Designing a minibinder against an archaeal VapC toxin

The target is a VapC family toxin from an archaeal type II toxin-antitoxin system.

Target sequence: MRKNPMRLLDSFAWIEYFMGSERGAKVRDYVEGDNPPYTPSICLTEIKSKYLRERKDPTTRIELITERSFIVPIGKEIALLASDIKQKYKLHTIDAVIYATAQHKKLILVTGDKHFKDLPNVEMI

Starting binder sequence: NREFERDLKRVAEFIRKSKDYKEIEREIERLAEKYKNSKNLHRIAEKLLEAFRRINRKRRRRERRGLKGSFGGGSFYLQMLEVIMGLRREVRRQ

Predicted starting complex, target first:
């Protein structure tokens, strides 16, 4: 029997979880469950930047992300793959890096961003 | 105190896995009792217990109002974990 593939959570998914929204309910299952998800390192930038713009202290929430998920750095392979993804799917650069991370690690991307809606291996929340 | 930080981590894990709020309260009460002879650590454990009771009262009020599976303000676990992480930082400053 094939195992259910692991999940990659983008910034949208993490924010919905922190808000406690209806869309965040499925994200809660991944974050609070026994199989920790993955997080692209670029999403730490996005999330911290959001809180800084809102004049909020990001420390606890960034710490939670790094304790409850596996952070995936942007290595050479993901960076170069992101260029191919950007051209193929006409994504903006950051979205292309996020999707390339999921593809490289063979993960299902969990997001609410409609730019990913019709791409393979995406779980829309 | 490294032992206390390990105990906070254990409590956080217990909260993540448990659906029995009475057992969670007892686990935190045991933490406070374990450190009753350390003024600083006991005070921190009592802060956690008070936070649990406040967050649990909020949860119970929402439940009585029929807000099943409430997502407002984050999950019970998230709210408790944010408290625990803050208290862990307080321990480290000492």
């Amino acid at each position: 029997m094939r195992k259910n593939p692991m999940r990659l959570l983008d910034s949208f998914a993490w924010i919905e979880y922190f808000m406690g929204s209806e869309r965040g309910a499925k994200v809660r299952d991944y974050v609070e469950g026994d199989n920790p998800p993955y997080t692209p390192s670029i999403c730490l930038t996005e999330i911290k930047s959001k809180y800084l713009r809102e004049r909020k202290d990001p420390t606890t929430r960034i710490e939670l992300i790094t304790e409850r998920s596996f952070i995936v750095p942007i290595g050479k392979e993901i960076a170069l793959l992101a260029s191919d993804i950007k051209q193929k799917y006409k994504l903006h650069t950051i979205d292309a890096v996020i999707y390339a991370t999921a593809q490289h690690k063979k993960l299902i991307l969990v997001t609410g961003d409609k730019h990913f809606k019709d791409l393979p291996n995406v779980e829309m929340i | 105190n490294r032992e206390f930080e390990r105990d906070l981590k254990r409590v956080a894990e217990f909260i993540r896995k448990s659906k029995d709020y009475k057992e969670i309260e007892r686990e935190i009460e045991r933490l406070a009792e374990k450190y009753k002879n350390s003024k600083n650590l006991h005070r921190i454990a009592e802060k956690l217990l008070e936070a649990f009771r406040r967050i649990n009262r909020k949860r119970r009020r929402r439940e009585r109002r029929g807000l099943k599976g409430s997502f407002g303000g984050g999950s019970f676990y998230l709210q408790m974990l944010e408290v625990i992480m803050g208290l862990r930082r307080e321990v480290r400053r000492q």

Every structure and binding effect described here is a computed prediction, and nothing has been measured.

1. What happens when the starting binder takes the replacements S75L/R88F, in a loop and in helix 4? Result: A large predicted loss. Originally, S75 lies against target R28 and hydrogen-bonds to target E32, while R88 forms salt bridges with target E63 and E67. The mutant cannot be placed reliably on the target, so its contacts are unknown. Two hydrophobic side chains probably suit these charged partners poorly. The starting design remains the running best.

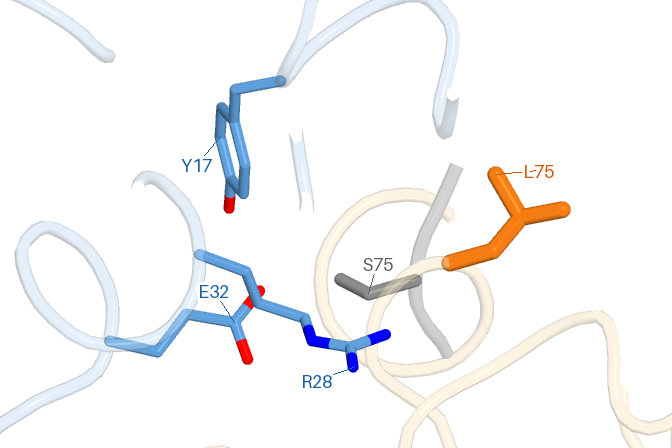
S75L overlaid on the earlier pose near target Y17, R28 and E32, with the old side chain gray, the new one orange and target residues blue. In every panel, a dashed line is a polar contact in that particular model; the discussion ignores those that don't recur across predictions.

2. How does the binder fare with F71Y/L78M/E82Y, spanning the loop and helix 4? Result: The combination is predicted to be tolerated, with essentially no change. Y71 gives up the contact of F71 with target E22. M78 still touches target Y17 and F18 and adds L64, while Y82 rests on target T60 and R61 without the former salt bridge to R61. Added packing may offset the losses. The mutant is not kept.

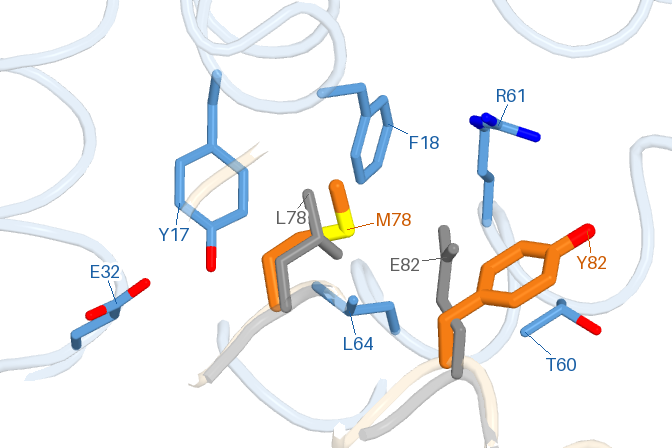
L78M and E82Y beside target Y17, F18, T60, R61 and L64.

3. What does S75M/L81K do, again in the loop and helix 4? Result: It is predicted to weaken binding greatly. No dependable bound arrangement emerges. Methionine lacks the hydroxyl that S75 offers target E32, and lysine puts a charge where L81 meets the hydrophobic target L64. Either replacement could be responsible, and both are dropped.

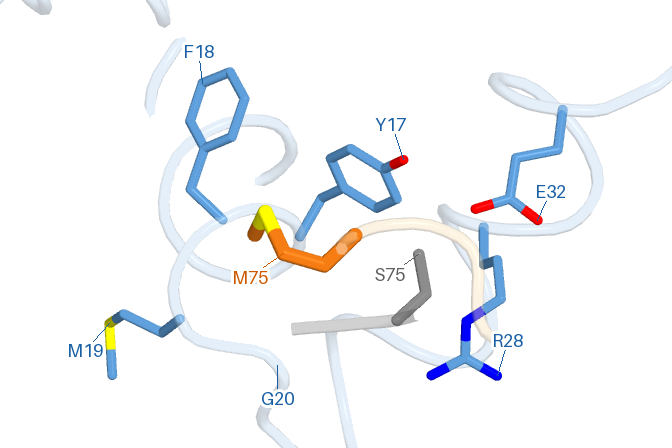
S75M with target Y17, F18, R28 and E32.

4. What follows from R16E/F71Y/R88K, which also involves helix 1? Result: Predicted affinity falls sharply. R16 normally hydrogen-bonds to the backbone of target E32 and G33 and pairs with target D34. Glutamate cannot donate those bonds and would face acidic neighbours, making the charge reversal a likelier culprit than the two conservative replacements. The mutant's placement is too uncertain to check this, and the starting design stays.

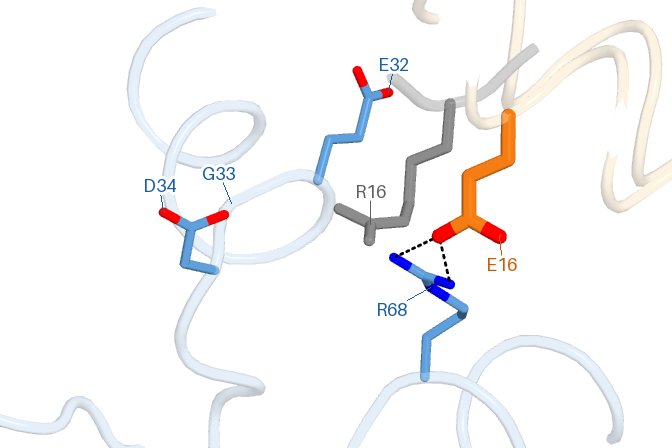
R16E among target E32, G33, D34 and R68.

5. How does S75I/Y77E, where the loop meets helix 4, compare with the running best? Result: It is predicted to be severely damaging. Both original residues touch target E32, S75 through a hydrogen bond and Y77 through packing. The mutant has no trustworthy pose, but isoleucine's side chain cannot make that bond, and glutamate may repel target E32. Neither is retained.

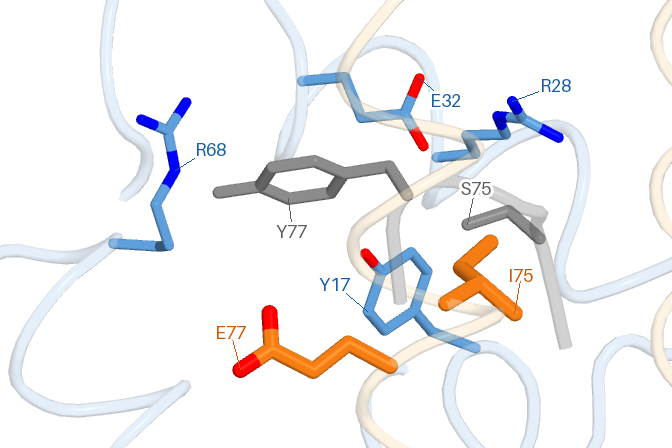
S75I and Y77E near target Y17, R28, E32 and R68.

6. What is the effect of L78P/L81F/R88K, all in helix 4? Result: Predicted affinity is about level, and the running best is unchanged. P78 keeps target Y17 and F18 and adds L64, while F81 extends from target L64 to E63 and E67. K88 loses both of arginine's salt bridges, R16 loses its bridge to target D34, and S75 leaves target R28 and E32. Broader packing seems to compensate for the missing polar contacts.

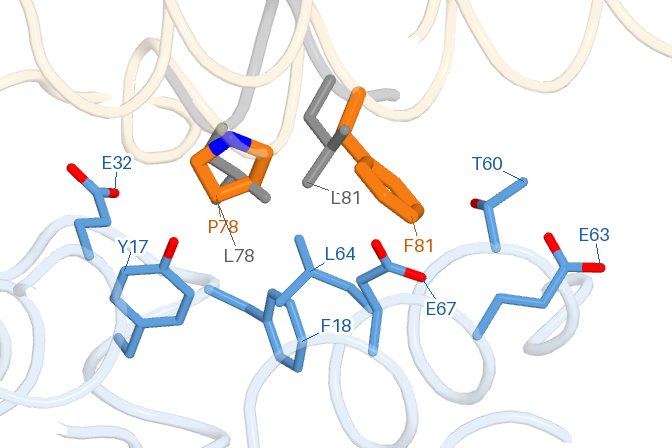
L78P and L81F with target Y17, F18, E63, L64 and E67.

7. What comes of K9R/R89V, in helices 1 and 4? Result: A predicted gain, making this the running best. K9 has no lasting target contact, whereas R9 forms a salt bridge with target E67. V89 sits against target T59 and E63 but gives up arginine's hydrogen bond to T60 and salt bridge to E63. Elsewhere, L81 reaches target R68, while E82 and M85 leave target T60. The new bridge may outweigh these losses, so valine itself need not be an improvement.

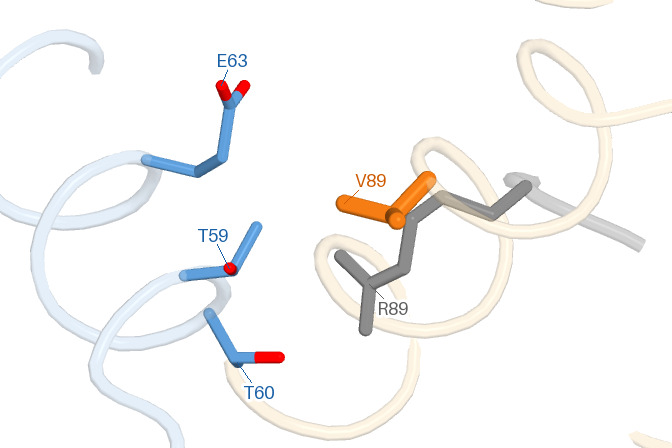
R89V beside target T59, T60 and E63.

8. How does this design respond to R9H/G74N/L78Q, in helix 1, the loop and helix 4? Result: The replacements are predicted to strengthen binding and are carried forward. H9 holds target E67 by a hydrogen bond instead of a salt bridge. G74 only grazes target G20, but N74 hydrogen-bonds to the backbone of target F18. So does Q78, which keeps leucine's contact with target Y17. Binder E13 also pairs with target R68, and G73 bonds backbone to backbone with target G20. Amide side chains plausibly suit this accessible backbone, though no replacement can be credited alone.

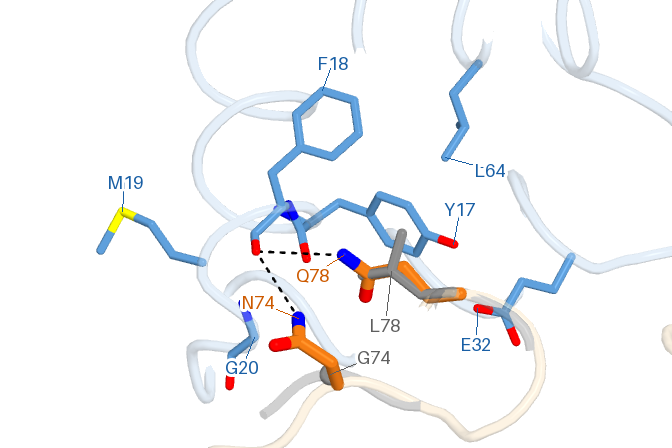
L78Q and G74N next to target Y17, F18, M19 and G20.

9. What happens with S75R/Q78R? Result: Predicted affinity drops steeply, and the mutant is discarded. R75 loses serine's hydrogen bond to target E32 and finds no stable partner. R78 preserves the bond to the target F18 backbone but brings positive charge close to target R61. The loop's G73 and N74 also lose their hydrogen bonds, suggesting that a displaced loop adds to charge repulsion.

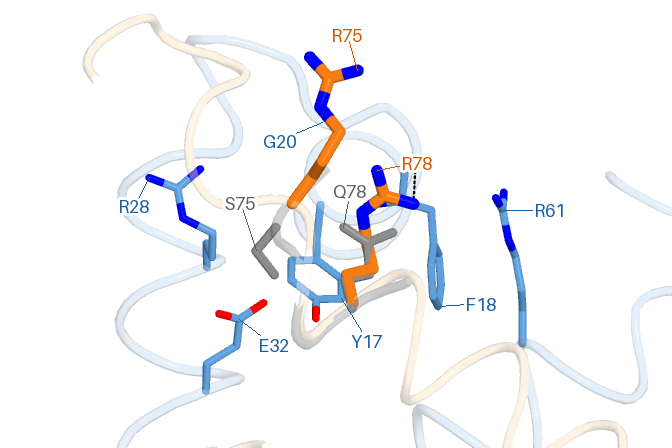
Q78R and S75R with target Y17, F18, G20, R28, E32 and R61.

10. Does Y77G/E82Y, within helix 4, alter binding? Result: It brings a large predicted loss and is set aside. In the running best, Y77 leans on target E32 and E82 pairs with target R61, but the mutant's contacts cannot be assigned with confidence. Since E82Y is tolerated within mutant 2, suspicion falls on glycine, which removes the ring and tends to destabilize helices, although the backgrounds differ.

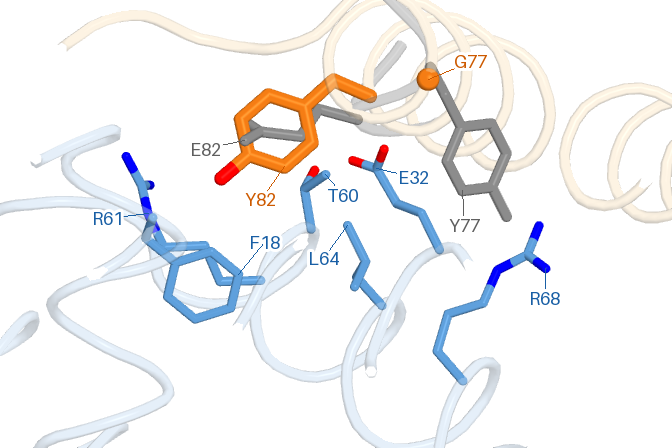
E82Y and Y77G near target E32, T60, R61 and R68.

11. How does L81F/V89R, in the same helix, perform? Result: It is predicted to weaken binding and is not adopted. R89 regains its bonds to target T60 and E63. F81 spreads over target T60, E63, L64 and E67 but lacks leucine's contact with R68. Meanwhile E13 loses target R68 and approaches the like-charged target E67, and M85 leaves target L64 and E67. Phenylalanine is tolerated within mutant 6, so any crowding it causes probably depends on its neighbours.

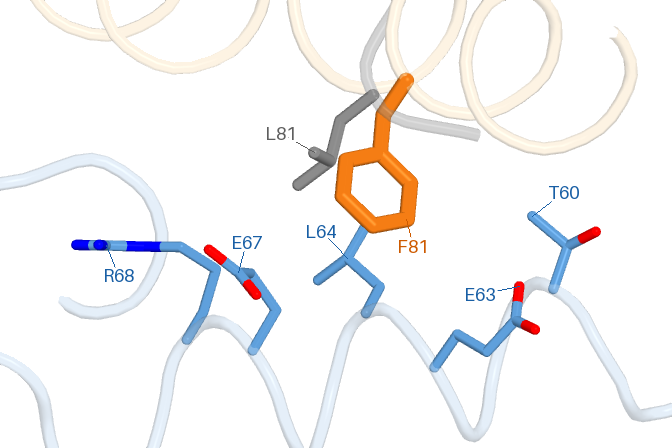
L81F among target T60, E63, L64, E67 and R68.

12. What does F71N/M85K do, in the loop and helix 4? Result: The pair is predicted to be highly damaging and is dropped. F71 only brushes target E22, whereas M85 lies across target E63, L64 and E67. The mutant yields no reliable complex. Lysine might seem suited to the glutamates, but burying its charge beside target L64 could be costly, and F71N may contribute too.

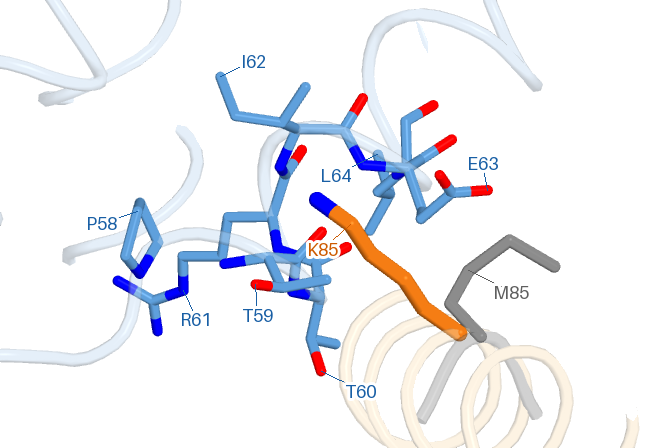
M85K overlaid on the earlier pose, near target T59, T60, E63 and L64.

13. What about M85L/V89R, one helical turn apart? Result: Predicted affinity rises, and the mutant becomes the running best. L85 keeps target E63 and L64 and exchanges E67 for T60. R89 retains valine's contacts, adding a hydrogen bond to target T60 and a salt bridge to target E63. Binder R88 and R92 lose their bridges to that glutamate, and H9 releases target E67. Because V89R also occurs in mutant 11, its value may depend on the packing nearby.

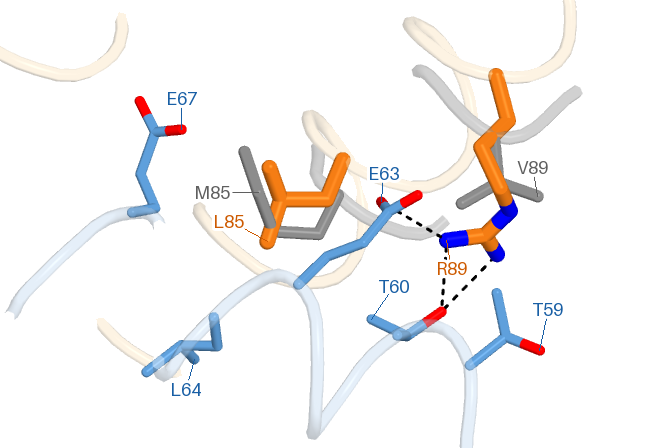
M85L and V89R with target T59, T60, E63, L64 and E67.

14. How does R88E/R89H, at adjacent helix 4 positions, compare? Result: A large predicted loss, so the running best stands. R88 bridges to target E67 and R89 engages target T59, T60 and E63, but neither new residue holds a target contact. E13 also loses target R68, although Q78 gains contacts with target F18. An acid and a mostly neutral histidine probably match this acidic patch poorly.

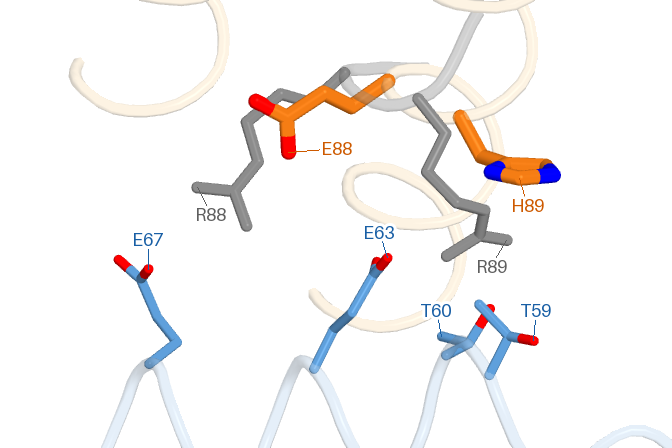
R89H and R88E beside target T59, T60, E63 and E67.

15. What is the outcome of F71L/R89K? Result: Predicted affinity falls, and neither replacement is kept. F71 covers target S21 and E22, while L71 scarcely reaches E22. K89 touches only target T59, losing the bonds to T60 and E63, although R88 picks up a bridge to the latter. Charge alone may not substitute for arginine's ability to bond to two partners, but the reduced loop contact could also explain the result.

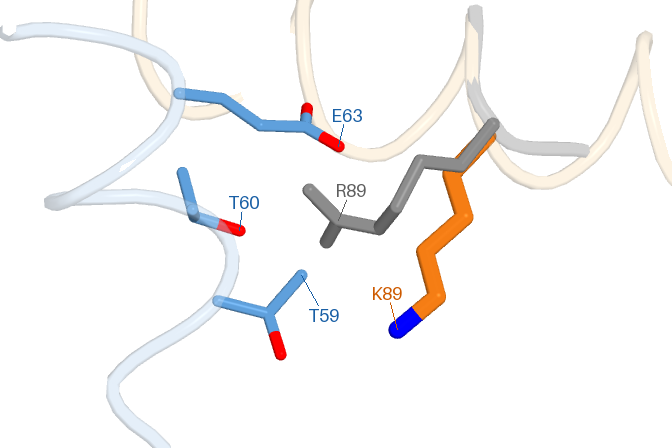
R89K near target T59, T60 and E63.

16. What follows from E13D/L85M, in helices 1 and 4? Result: The pair is predicted to weaken binding and is left behind. D13 loses glutamate's salt bridge with target R68, presumably because it is one carbon shorter. M85 touches target E63 and E67, missing leucine's contacts with T60 and L64. This agrees with a preference for leucine in mutant 13, though neither mutant isolates it.

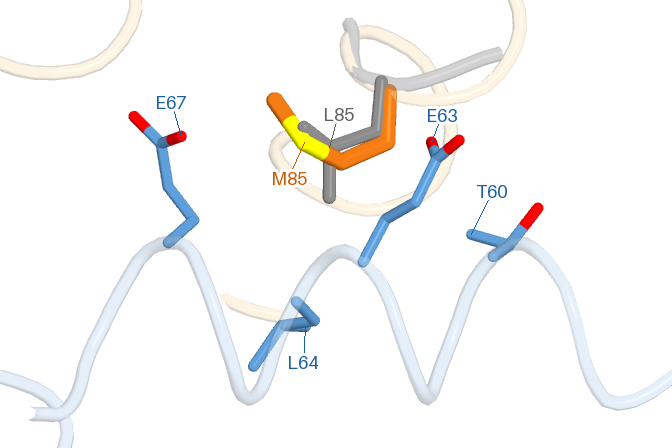
L85M with target T60, E63, L64 and E67.

17. How does K17R/Y77T, in the same two helices, fare? Result: It is predicted to be damaging, and the running best holds. R17 turns a glancing contact with target D34 into a salt bridge. T77 keeps target E32 but lacks tyrosine's contact with R68, and L81 comes away from target L64 and R68. The lost packing apparently outweighs the added bridge.

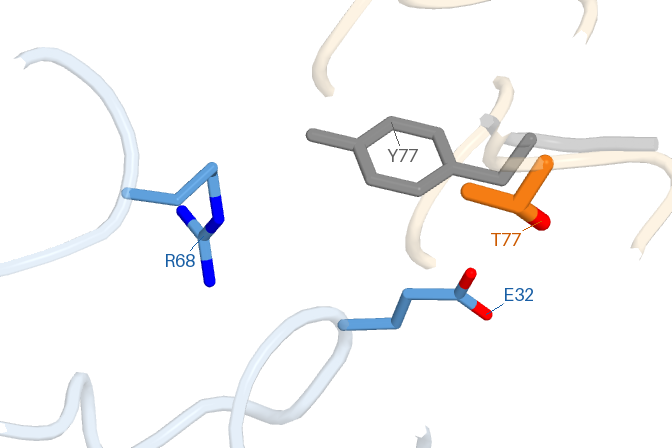
Y77T beside target E32 and R68.

18. What happens with F71Q/N74F/L85H, across the loop and helix 4? Result: Predicted affinity falls a long way, and the mutant is rejected. Q71 only skims target S21 and E22, where phenylalanine rests. F74 touches target M19 and G20 but forfeits the hydrogen bond to the F18 backbone. H85 keeps leucine's partners and adds a hydrogen bond to target E67, while L81 loses target R68 and R89 its packing against target E63. The weakened loop contacts or the polar ring at 85 may be responsible.

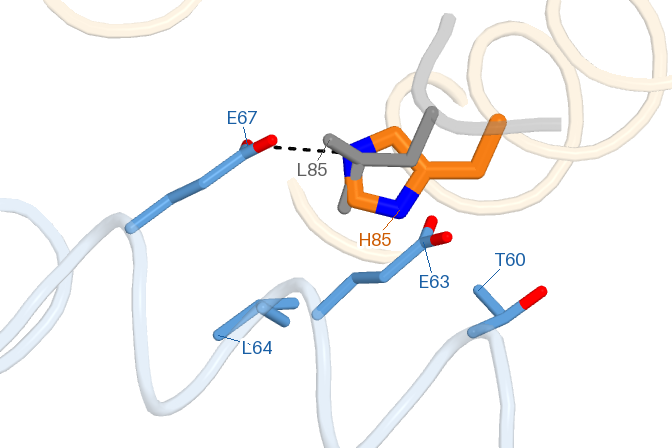
L85H among target T60, E63, L64 and E67.

19. What does R16A/R88E do, in helices 1 and 4? Result: It is predicted to weaken binding severely and is not kept. The model cannot settle on a bound position. Alanine removes the group through which R16 bonds to target E32, G33 and D34, and E88 would face target E67, arginine's former partner, with a like charge. Both plausibly hurt, as mutants 4 and 14 also suggest.

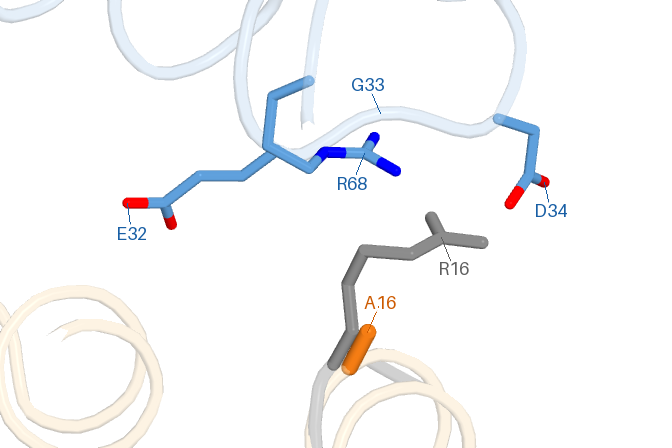
R16A near target E32, G33, D34 and R68.

The overall best is mutant 13, with a confidently modelled interface and a large predicted gain over the start. It carries K9H/G74N/L78Q/M85L, with position 89 returned to arginine.

Final binder sequence: NREFERDLHRVAEFIRKSKDYKEIEREIERLAEKYKNSKNLHRIAEKLLEAFRRINRKRRRRERRGLKGSFGGNSFYQQMLEVILGLRREVRRQ

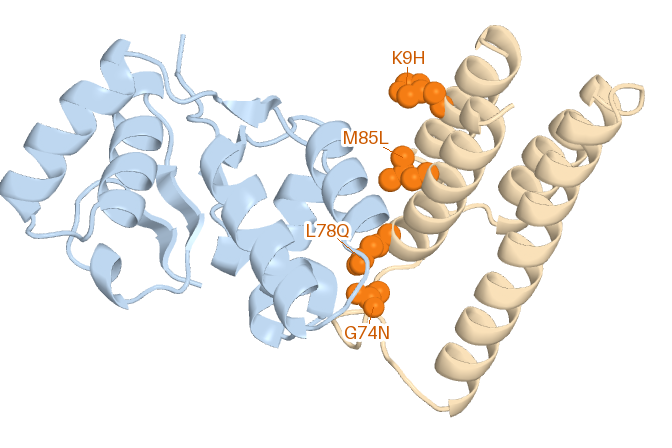
The whole final complex, with the target pale blue, the binder pale orange and side chains that differ from the start as orange spheres.

Since every mutant combines replacements, preferences at single positions are inferences. Along binder helix 4, the predictions favor tyrosine at 77 against target E32 and R68, and leucines at 81 and 85 around target L64. They favor long, complementary charged side chains around this core: R16 for target D34 and the adjacent backbone, E13 for target R68, R88 for target E67, and R89 for target T60 and E63. Binder E82 pairs with target R61, though it, R88 and R89 each appear replaceable in some combinations.

In and near the binder's loop, the predictions favor phenylalanine at 71, asparagine at 74 for the target F18 backbone, a small serine at 75, and glutamine at 78 beside target Y17. The replacements to avoid, all seen only in mutants with predicted losses, are larger side chains at 75, acids at 16, 77 or 88, lysine at 81, lysine or histidine at 85 or 89, and shortened side chains at 13, 16 or 77.